# Side-chain swaps in a nanobody against ribonuclease VapC

A phenylalanine projecting from a helix marked the site examined here on ribonuclease VapC from unclassified Bacteroidota. Around it lay a mostly helical surface mixing nonpolar and polar side chains. All structures and effects on binding were computed from predicted models of the complex, and none was measured.

Target sequence: METRRIADVFLDTGHVVALADPRDRHHAIAREWSEQGSRSQGQVVTTRAVLVEIGNILSSVKSRSFAAQYITAVERAPAFEVVPLSEKLFRRGFELFEEREDKAWGLTDCISFVAMRDRKLRDALSADGDFQQAGFNALLRS

Starting nanobody: QVQLQESGGGLVQAGGSLRLSCAASGNTYDLIYIGWYRQAPGKEREFVAAILWDWLKFYADSVKGRFTISRDNAKNTVYLQMNSLKPEDTAVYYCASGAGTYWGQGTQVTVSS

A model of the two together, with the target as the first chain:
Amino acid sequence: METRRIADVFLDTGHVVALADPRDRHHAIAREWSEQGSRSQGQVVTTRAVLVEIGNILSSVKSRSFAAQYITAVERAPAFEVVPLSEKLFRRGFELFEEREDKAWGLTDCISFVAMRDRKLRDALSADGDFQQAGFNALLRS
Amino acid sequence: QVQLQESGGGLVQAGGSLRLSCAASGNTYDLIYIGWYRQAPGKEREFVAAILWDWLKFYADSVKGRFTISRDNAKNTVYLQMNSLKPEDTAVYYCASGAGTYWGQGTQVTVSS
């Protein structure tokens, strides 16, 4: 039986980078998705690898306080699920990374694609063309 | 140092409304995140809502649609508007900042049936 599902989505690093800087070309659409998500019943899924990447990219003196506090919010809000970076998940993502010699997909993205397929997610909060190449809908692209 | 002071708690009947305030002062970097938590007797403290800056909002599923978090940057105050209150909302409500480093002393909310 299908209940009305408010889109379960995957949270990618690029969404958070876009939120962090008002001058980012995807800032406005990222903000709109966050505001809609705060009112919806849907789950936002991400991985521990994505959270590590957020911390690494947003590590400057100007951005690290936001990154720390955003990660705190994600870990504490029940609408967010952080998939653990288990040995099995890592190994499967790494195998995808190795196998697709024809792609420039980063390892974090490969882990994300595996997690998304396991959860049957189609939509990602991302502007990254790699998600589209992998068959997902990158919501920040227009 | 960060200081947080909650106010606005009290006794209200089910279906009623209350507005909590968290007056904040201190290092602006530690005040990007302001969150509300609550703890009922005999239960663990649980997340209620949070705001980063004045627009990036997070809610617990149990309060979505009933509670609204907002921030007035001029007053450096975060509000929690609580509507359609239920007896299950009875708790001490705390505000917190600095990724959970700083906490207020709490304000009691009691919802009678």
């Amino acid at each position: 039986m299908e209940t009305r599902r408010i889109a379960d989505v995957f949270l990618d690093t690029g969404h958070v980078v876009a939120l962090a800087d008002p001058r980012d070309r995807h800032h406005a659409i990222a903000r709109e998705w966050s505001e809609q998500g705060s009112r919806s019943q849907g789950q936002v899924v991400t991985t521990r690898a994505v959270l590590v990447e957020i911390g690494n990219i947003l590590s400057s003196v100007k951005s690290r306080s936001f990154a720390a506090q955003y990660i705190t919010a994600v870990e504490r809000a029940p609408a967010f699920e952080v998939v653990p970076l288990s040995e099995k998940l890592f190994r499967r993502g790494f195998e995808l990374f190795e196998e697709r010699e024809d792609k420039a997909w980063g390892l974090t993205d490969c882990i994300s694609f595996v997690a998304m397929r396991d959860r049957k997610l189609r939509d990602a909060l991302s502007a990254d063309g790699d998600f589209q190449q992998a068959g997902f809908n990158a919501l920040l692209r227009s | 140092q960060v200081q947080l002071q909650e106010s606005g708690g009290g006794l209200v009947q089910a279906g009623g409304s209350l507005r909590l305030s968290c007056a904040a002062s201190g290092n602006t970097y530690d005040l990007i995140y302001i969150g509300w938590y609550r703890q009922a007797p005999g239960k663990e403290r649980e997340f209620v809502a949070a705001i980063l800056w004045d627009w990036l909002k997070f809610y617990a599923d149990s309060v979505k649609g009933r509670f609204t978090i907002s921030r007035d940057n001029a007053k450096n105050t975060v509000y929690l508007q609580m509507n359609s209150l239920k007896p299950e909302d009875t708790a001490v409500y705390y505000c917190a900042s600095g990724a959970g480093t700083y906490w207020g002393q709490g304000t009691q909310v009691t919802v009678s049936s």

Residues are numbered sequentially along each chain, without antibody-specific numbering. Every swap was made in the nanobody, and each candidate was compared with its parent, the best design up to that point.

## 1. Positions 29 and 32

The first candidate changed tyrosine 29 to valine and isoleucine 32 to proline, both in CDR1. Tyr29 had rested on target Ser65 and Ile32 on target Ser65 and Phe66, with each backbone hydrogen-bonded to target Gln69.

The pair was predicted to be deleterious. Val29 found no stable contact, Pro32 touched only target Gln69, and neighboring binder Tyr33 lost its backbone bond to that glutamine. Proline lacks an amide hydrogen and restricts the backbone, so it may have disturbed the loop.

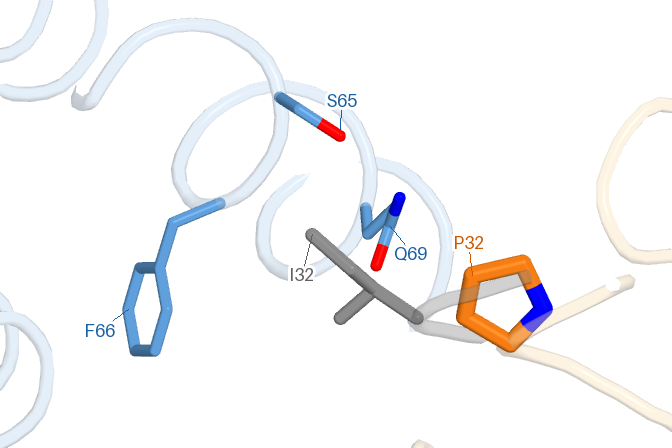
Isoleucine 32 to proline near target Ser65, Phe66 and Gln69, with the old side chain gray, the new one orange and target residues blue. Each close-up shows one of several predicted models, with close polar atoms joined by dashes; the description keeps to bonds found in a majority of the models.

## 2. Positions 58 and 99

Swaps of phenylalanine 58 to tyrosine (CDR2) and alanine 99 to proline (CDR3) came next. Phe58 had lain against target Tyr70, Ala73, Ala77 and Phe80, and Ala99 against target Thr72.

This candidate ranked worse. Tyr58 lost target Tyr70, while Pro99 moved to target Ala68 and Gln69. A hydroxyl may suit the largely nonpolar patch poorly, though the proline could equally have been responsible.

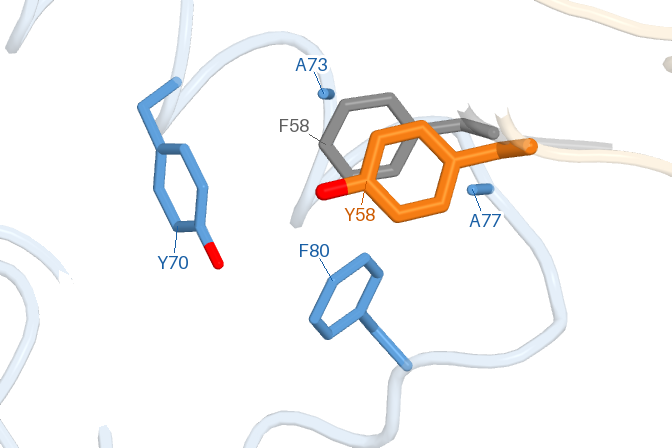
Phenylalanine 58 to tyrosine beside target Tyr70, Ala73, Ala77 and Phe80.

## 3. Positions 53 and 57

In CDR2, tryptophan 53 to glycine was paired with lysine 57 to isoleucine. The tryptophan had leaned on target Phe66, and the lysine had grazed target Ser38.

The predicted effect was strongly deleterious. No reliable binding arrangement emerged, so contacts could not explain it. Glycine may have loosened the loop as well as removing an aromatic contact.

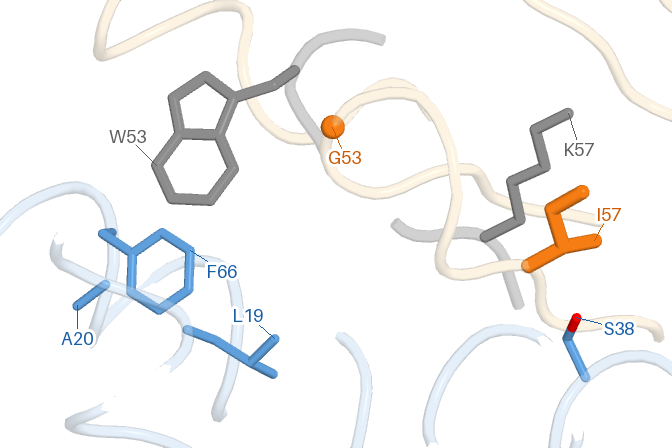
Tryptophan 53 to glycine and lysine 57 to isoleucine, with target Leu19, Ala20, Ser38 and Phe66.

## 4. Position 53

A single swap, tryptophan 53 to glutamate, replaced the same ring against target Phe66.

It was expected to reduce affinity. Glu53 only brushed that phenylalanine, and binder Ile32 lost contact with it too. In this parent, a carboxylate apparently covered the nonpolar ring less well than tryptophan had.

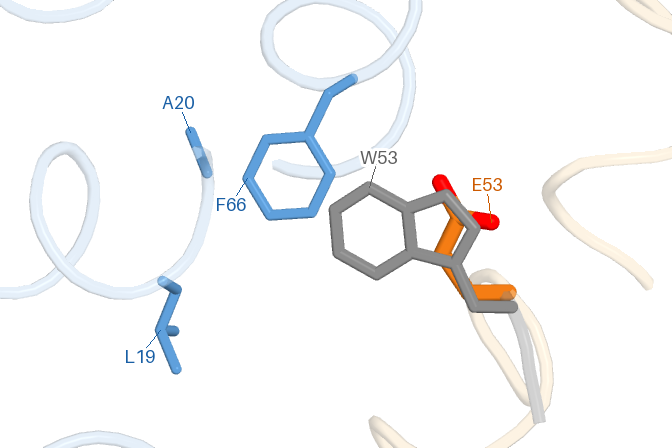
Tryptophan 53 to glutamate near target Leu19, Ala20 and Phe66.

## 5. Positions 32, 33 and 59

This candidate combined isoleucine 32 to methionine, tyrosine 33 to lysine and tyrosine 59 to glycine. Ile32 had touched target Ser65 and Phe66, and Tyr33 had covered target Gln69, Thr72 and Ala73; both backbones bonded to Gln69. Tyr59, in CDR2, had met target Ser38.

It ranked far worse, and its placement on the target was uncertain. Exchanging the Tyr33 ring for a flexible positive charge near target Arg76 was one plausible cause among the three swaps.

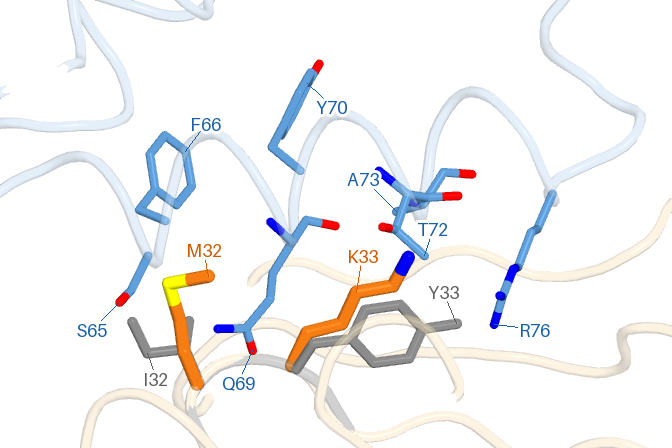
Isoleucine 32 to methionine and tyrosine 33 to lysine, laid onto the parent's pose near target Phe66, Gln69, Thr72 and Arg76.

## 6. Positions 29 and 59

Here the swaps were tyrosine 29 to aspartate and tyrosine 59 to isoleucine. The former tyrosine had contacted target Ser65 and Gln69, and the latter target Ser38.

Together they were predicted to be beneficial, and both passed into the new parent. Asp29 made no lasting contact, and Ile59 stayed on target Ser38. New hydrogen bonds joined the backbone of binder Asp30 to target Gln69, and binder Lys64 to the backbone of target Gly37. The gain may therefore have come indirectly, from how the loops settled.

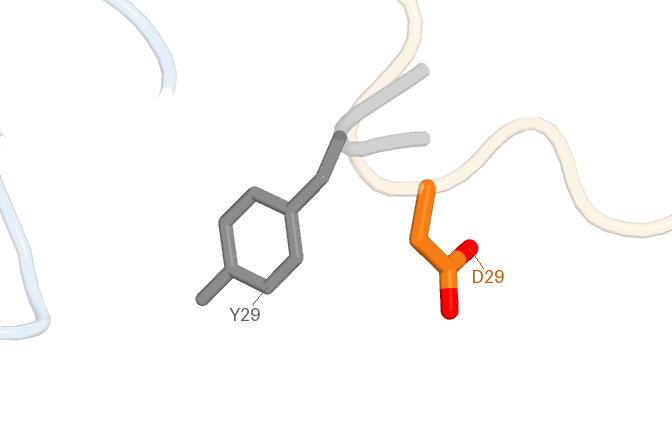
Tyrosine 29 to aspartate, with the old binder laid onto the new pose and no target residue close enough to draw.

## 7. Positions 58, 59 and 100

Three swaps followed: phenylalanine 58 to leucine, isoleucine 59 to tyrosine and glycine 100 to leucine. Phe58 had occupied the patch around target Tyr70 and Phe80, Ile59 had touched target Ser38, and Gly100 in CDR3 had scarcely reached target Arg76.

The combination was predicted to be neutral, so the parent stood. Leu100 lay against target Thr72 and Arg76, but Leu58 kept only target Ala77 and Phe80, and Tyr59 skimmed target Pro78. Binder Tyr37 lost its hydrogen bond to target Arg76. Gains and losses may have cancelled.

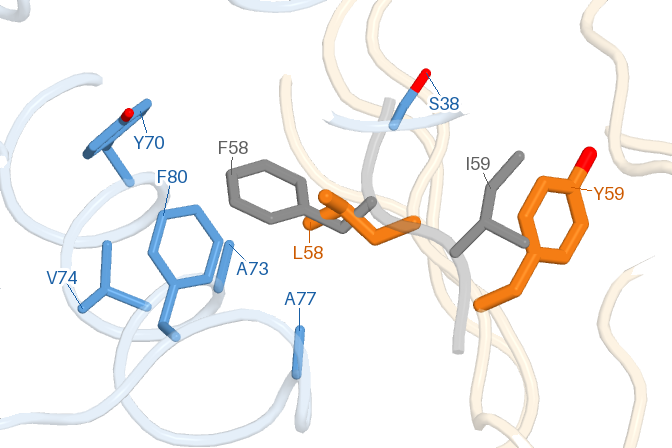
Phenylalanine 58 to leucine and isoleucine 59 to tyrosine, with target Ser38, Tyr70, Ala77 and Phe80.

## 8. Positions 28, 58 and 100

Phenylalanine 58 to leucine and glycine 100 to leucine were next joined by threonine 28 to proline in CDR1. Thr28 had no persistent target contact, Phe58 sat in its nonpolar patch, and Gly100 lay just within reach of target Arg76.

The candidate ranked about level with the parent and was not adopted. Pro28 stayed clear of the target, Leu58 touched target Ala73, Ala77 and Phe80, and Leu100 again met target Thr72 and Arg76. Losing the bond from binder Tyr37 to target Arg76 may again have offset the added packing.

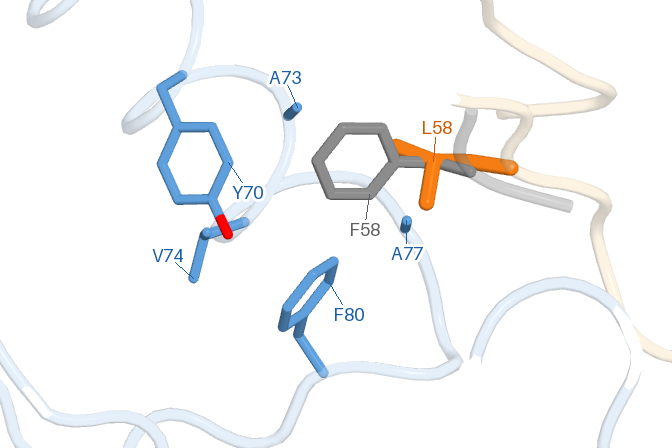
Phenylalanine 58 to leucine among target Tyr70, Ala73, Val74, Ala77 and Phe80.

## 9. Positions 53, 58 and 100

This candidate carried tryptophan 53 to glutamate, phenylalanine 58 to leucine and glycine 100 to leucine. The old residues had respectively pressed on target Phe66, filled the patch by target Phe80 and grazed target Arg76.

The set was expected to enhance affinity, and all three swaps were carried forward. The leucines sat as in candidate 8, and Glu53 made only slight contact with target Phe66. Binder Tyr33 regained target Thr72, and binder Trp55 reached target Ser34. Since Glu53 alone had ranked worse in the starting design, its effect seemed to depend on the surrounding sequence; the contacts did not clearly show why.

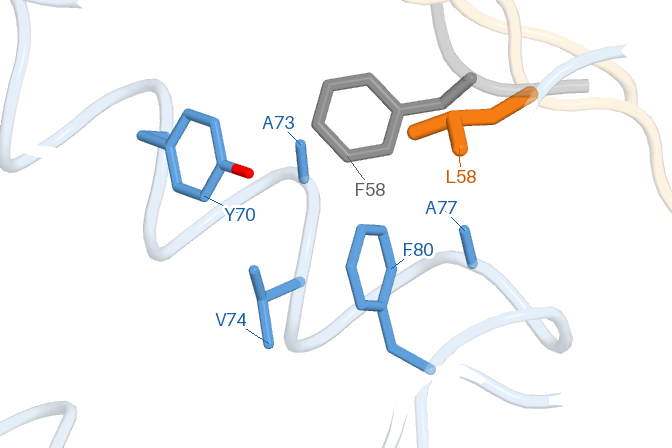
Phenylalanine 58 to leucine, with target Tyr70, Ala73, Val74, Ala77 and Phe80.

## 10. Positions 31, 52 and 57

The next swaps were leucine 31 to asparagine (CDR1), leucine 52 to tryptophan (CDR2) and lysine 57 to serine. Leu31 had brushed target Gln69, Leu52 had nestled against target Phe66 and Tyr70, and the Lys57 backbone had bonded to target Ser38.

A large reduction in affinity was predicted. Trp52 kept the leucine's partners and added target Gln69, while Asn31 remained peripheral. However, Ser57 lost the backbone bond and binder Trp55 left target Phe66. The bulky new ring may have displaced its neighbors.

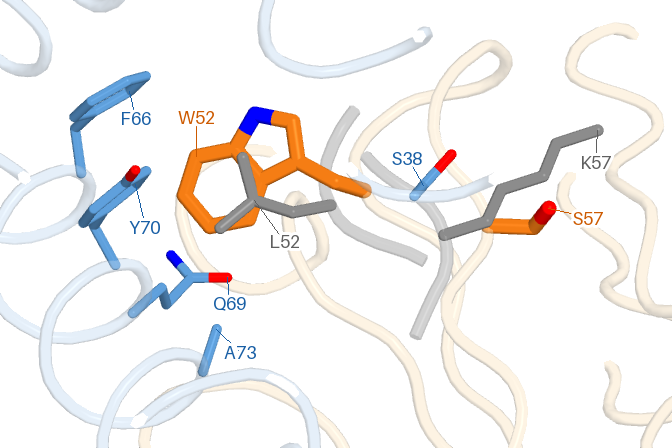
Leucine 52 to tryptophan and lysine 57 to serine, with target Ser38, Phe66, Gln69 and Tyr70.

## 11. Positions 32 and 57

Isoleucine 32 to tyrosine was combined with lysine 57 to isoleucine. Ile32 had rested on target Phe66 and Gln69, and the two backbones had bonded to target Gln69 and Ser38, respectively.

The result ranked worse. Both bonds survived and Tyr32 also reached target Ser65, but binder Tyr33 slipped off target Thr72. The larger ring may have nudged CDR1, although these modest changes gave no firm explanation.

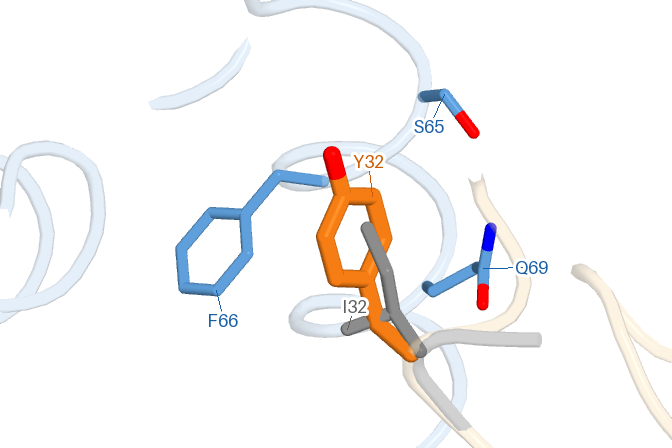
Isoleucine 32 to tyrosine beside target Ser65, Phe66 and Gln69.

## 12. Positions 31 and 52

Leucine 31 to phenylalanine accompanied leucine 52 to glycine. Leu31 had only fringed target Gln69, whereas Leu52 had sat against target Phe66 and Tyr70.

These swaps were predicted to be highly deleterious, and no dependable pose was found. Removing the side chain at 52 probably left a gap beside the target's aromatic rings, though Phe31 may have contributed.

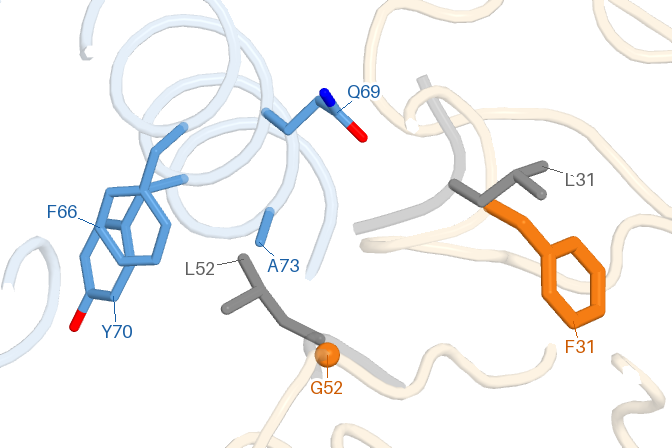
Leucine 52 to glycine and leucine 31 to phenylalanine, laid onto the parent's pose near target Phe66, Gln69, Tyr70 and Ala73.

## 13. Position 52

The swap of leucine 52 to tyrosine, made alone, altered the same contact with target Phe66 and Tyr70.

Affinity was expected to fall sharply, and the complex could not be modelled with confidence. Together with the tryptophan and glycine candidates, this suggested a closely fitted space that needed filling but could not readily accept a large ring.

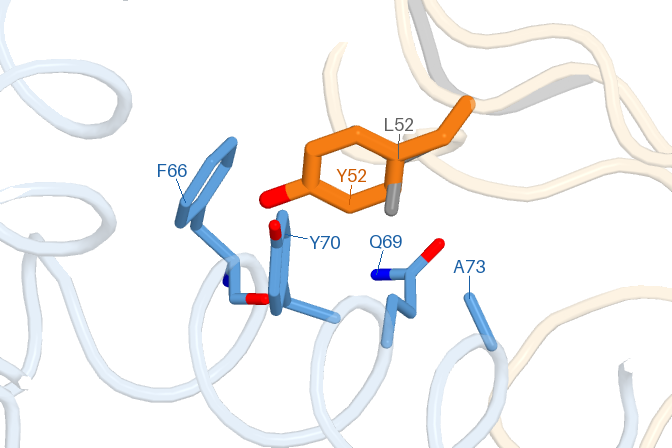
Leucine 52 to tyrosine, laid onto the parent's pose near target Phe66, Gln69, Tyr70 and Ala73.

## 14. Position 59

Isoleucine 59 to tyrosine restored the starting residue at a position that now only skimmed target Pro78.

The swap was predicted to be beneficial and was retained. Tyr59 touched the target just as lightly, but framework Lys64 of the binder gained a hydrogen bond to the backbone of target Ser40. The tyrosine may have helped by positioning this stretch of the nanobody. This also hinted that Asp29 had supplied the gain in candidate 6, although the parents differed.

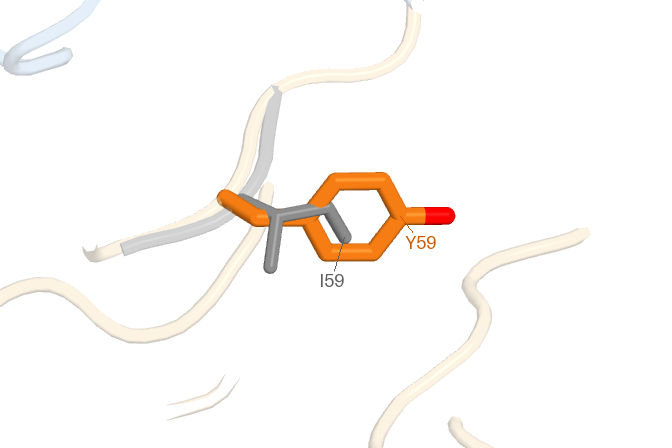
Isoleucine 59 to tyrosine, with no target residue close enough to draw.

## 15. Positions 55 and 100

Tryptophan 55 to histidine, in CDR2, was paired with leucine 100 to tyrosine. Trp55 had spanned target Leu19, Arg31, Ser34, Glu35 and Phe66, and Leu100 had lain on target Thr72 and Arg76.

The candidate ranked much worse. His55 formed hydrogen bonds to target Ser34 and, through its backbone, Ser38, but lost target Phe66. Tyr100 bonded to target Arg76 but lost Thr72. The new polar contacts apparently did not make up for the lost packing.

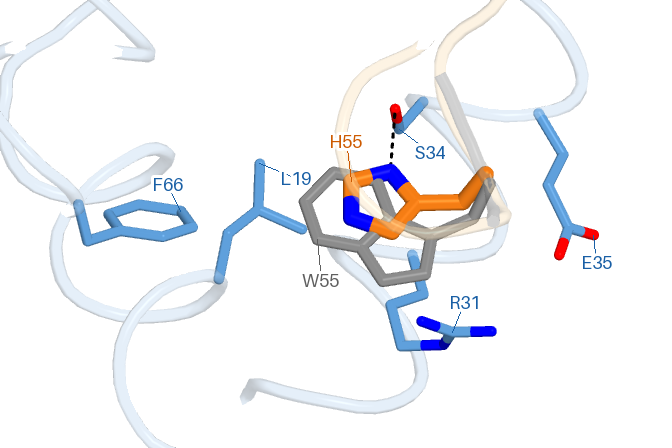
Tryptophan 55 to histidine among target Leu19, Arg31, Ser34, Glu35 and Phe66.

## The best design

Candidate 14 was the best overall, ranking far better than the start with a confidently predicted interface. It differed from the start by tyrosine 29 to aspartate, tryptophan 53 to glutamate, phenylalanine 58 to leucine and glycine 100 to leucine.

Final nanobody: QVQLQESGGGLVQAGGSLRLSCAASGNTDDLIYIGWYRQAPGKEREFVAAILEDWLKLYADSVKGRFTISRDNAKNTVYLQMNSLKPEDTAVYYCASGALTYWGQGTQVTVSS

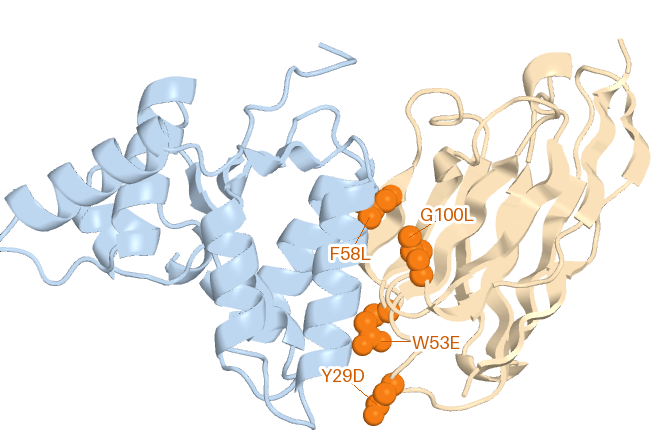
The final complex, with the target pale blue, the binder pale orange and side chains that differ from the start as orange spheres.

## What the predictions favored

The predictions favored nonpolar packing around target Phe66 and Tyr70, above all from leucine at binder position 52, alongside Ile32 and the broad ring of Trp55. Binder Tyr33, Phe47, Leu58 and Leu100 extended this cover over target Thr72, Ala73, Arg76, Ala77, Pro78 and Phe80. The two added leucines improved the ranking only together with Glu53.

Polar anchors in the best model included backbone bonds from binder positions 29, 32 and 33 to target Gln69, and from binder Lys57 to target Ser38. Binder Asp54 formed a salt bridge with target Arg31, and binder Lys64 bonded to the backbone of target Ser40. At the margins, the predictions favored Tyr59 and, in combination, acidic residues at 29 and 53.

The clearest swap to avoid was tyrosine at binder position 52. Glycine at 52 or 53, tryptophan at 52, proline or larger residues at 32, lysine at 33 and histidine at 55 were also suspect, though each was tested only alongside other swaps.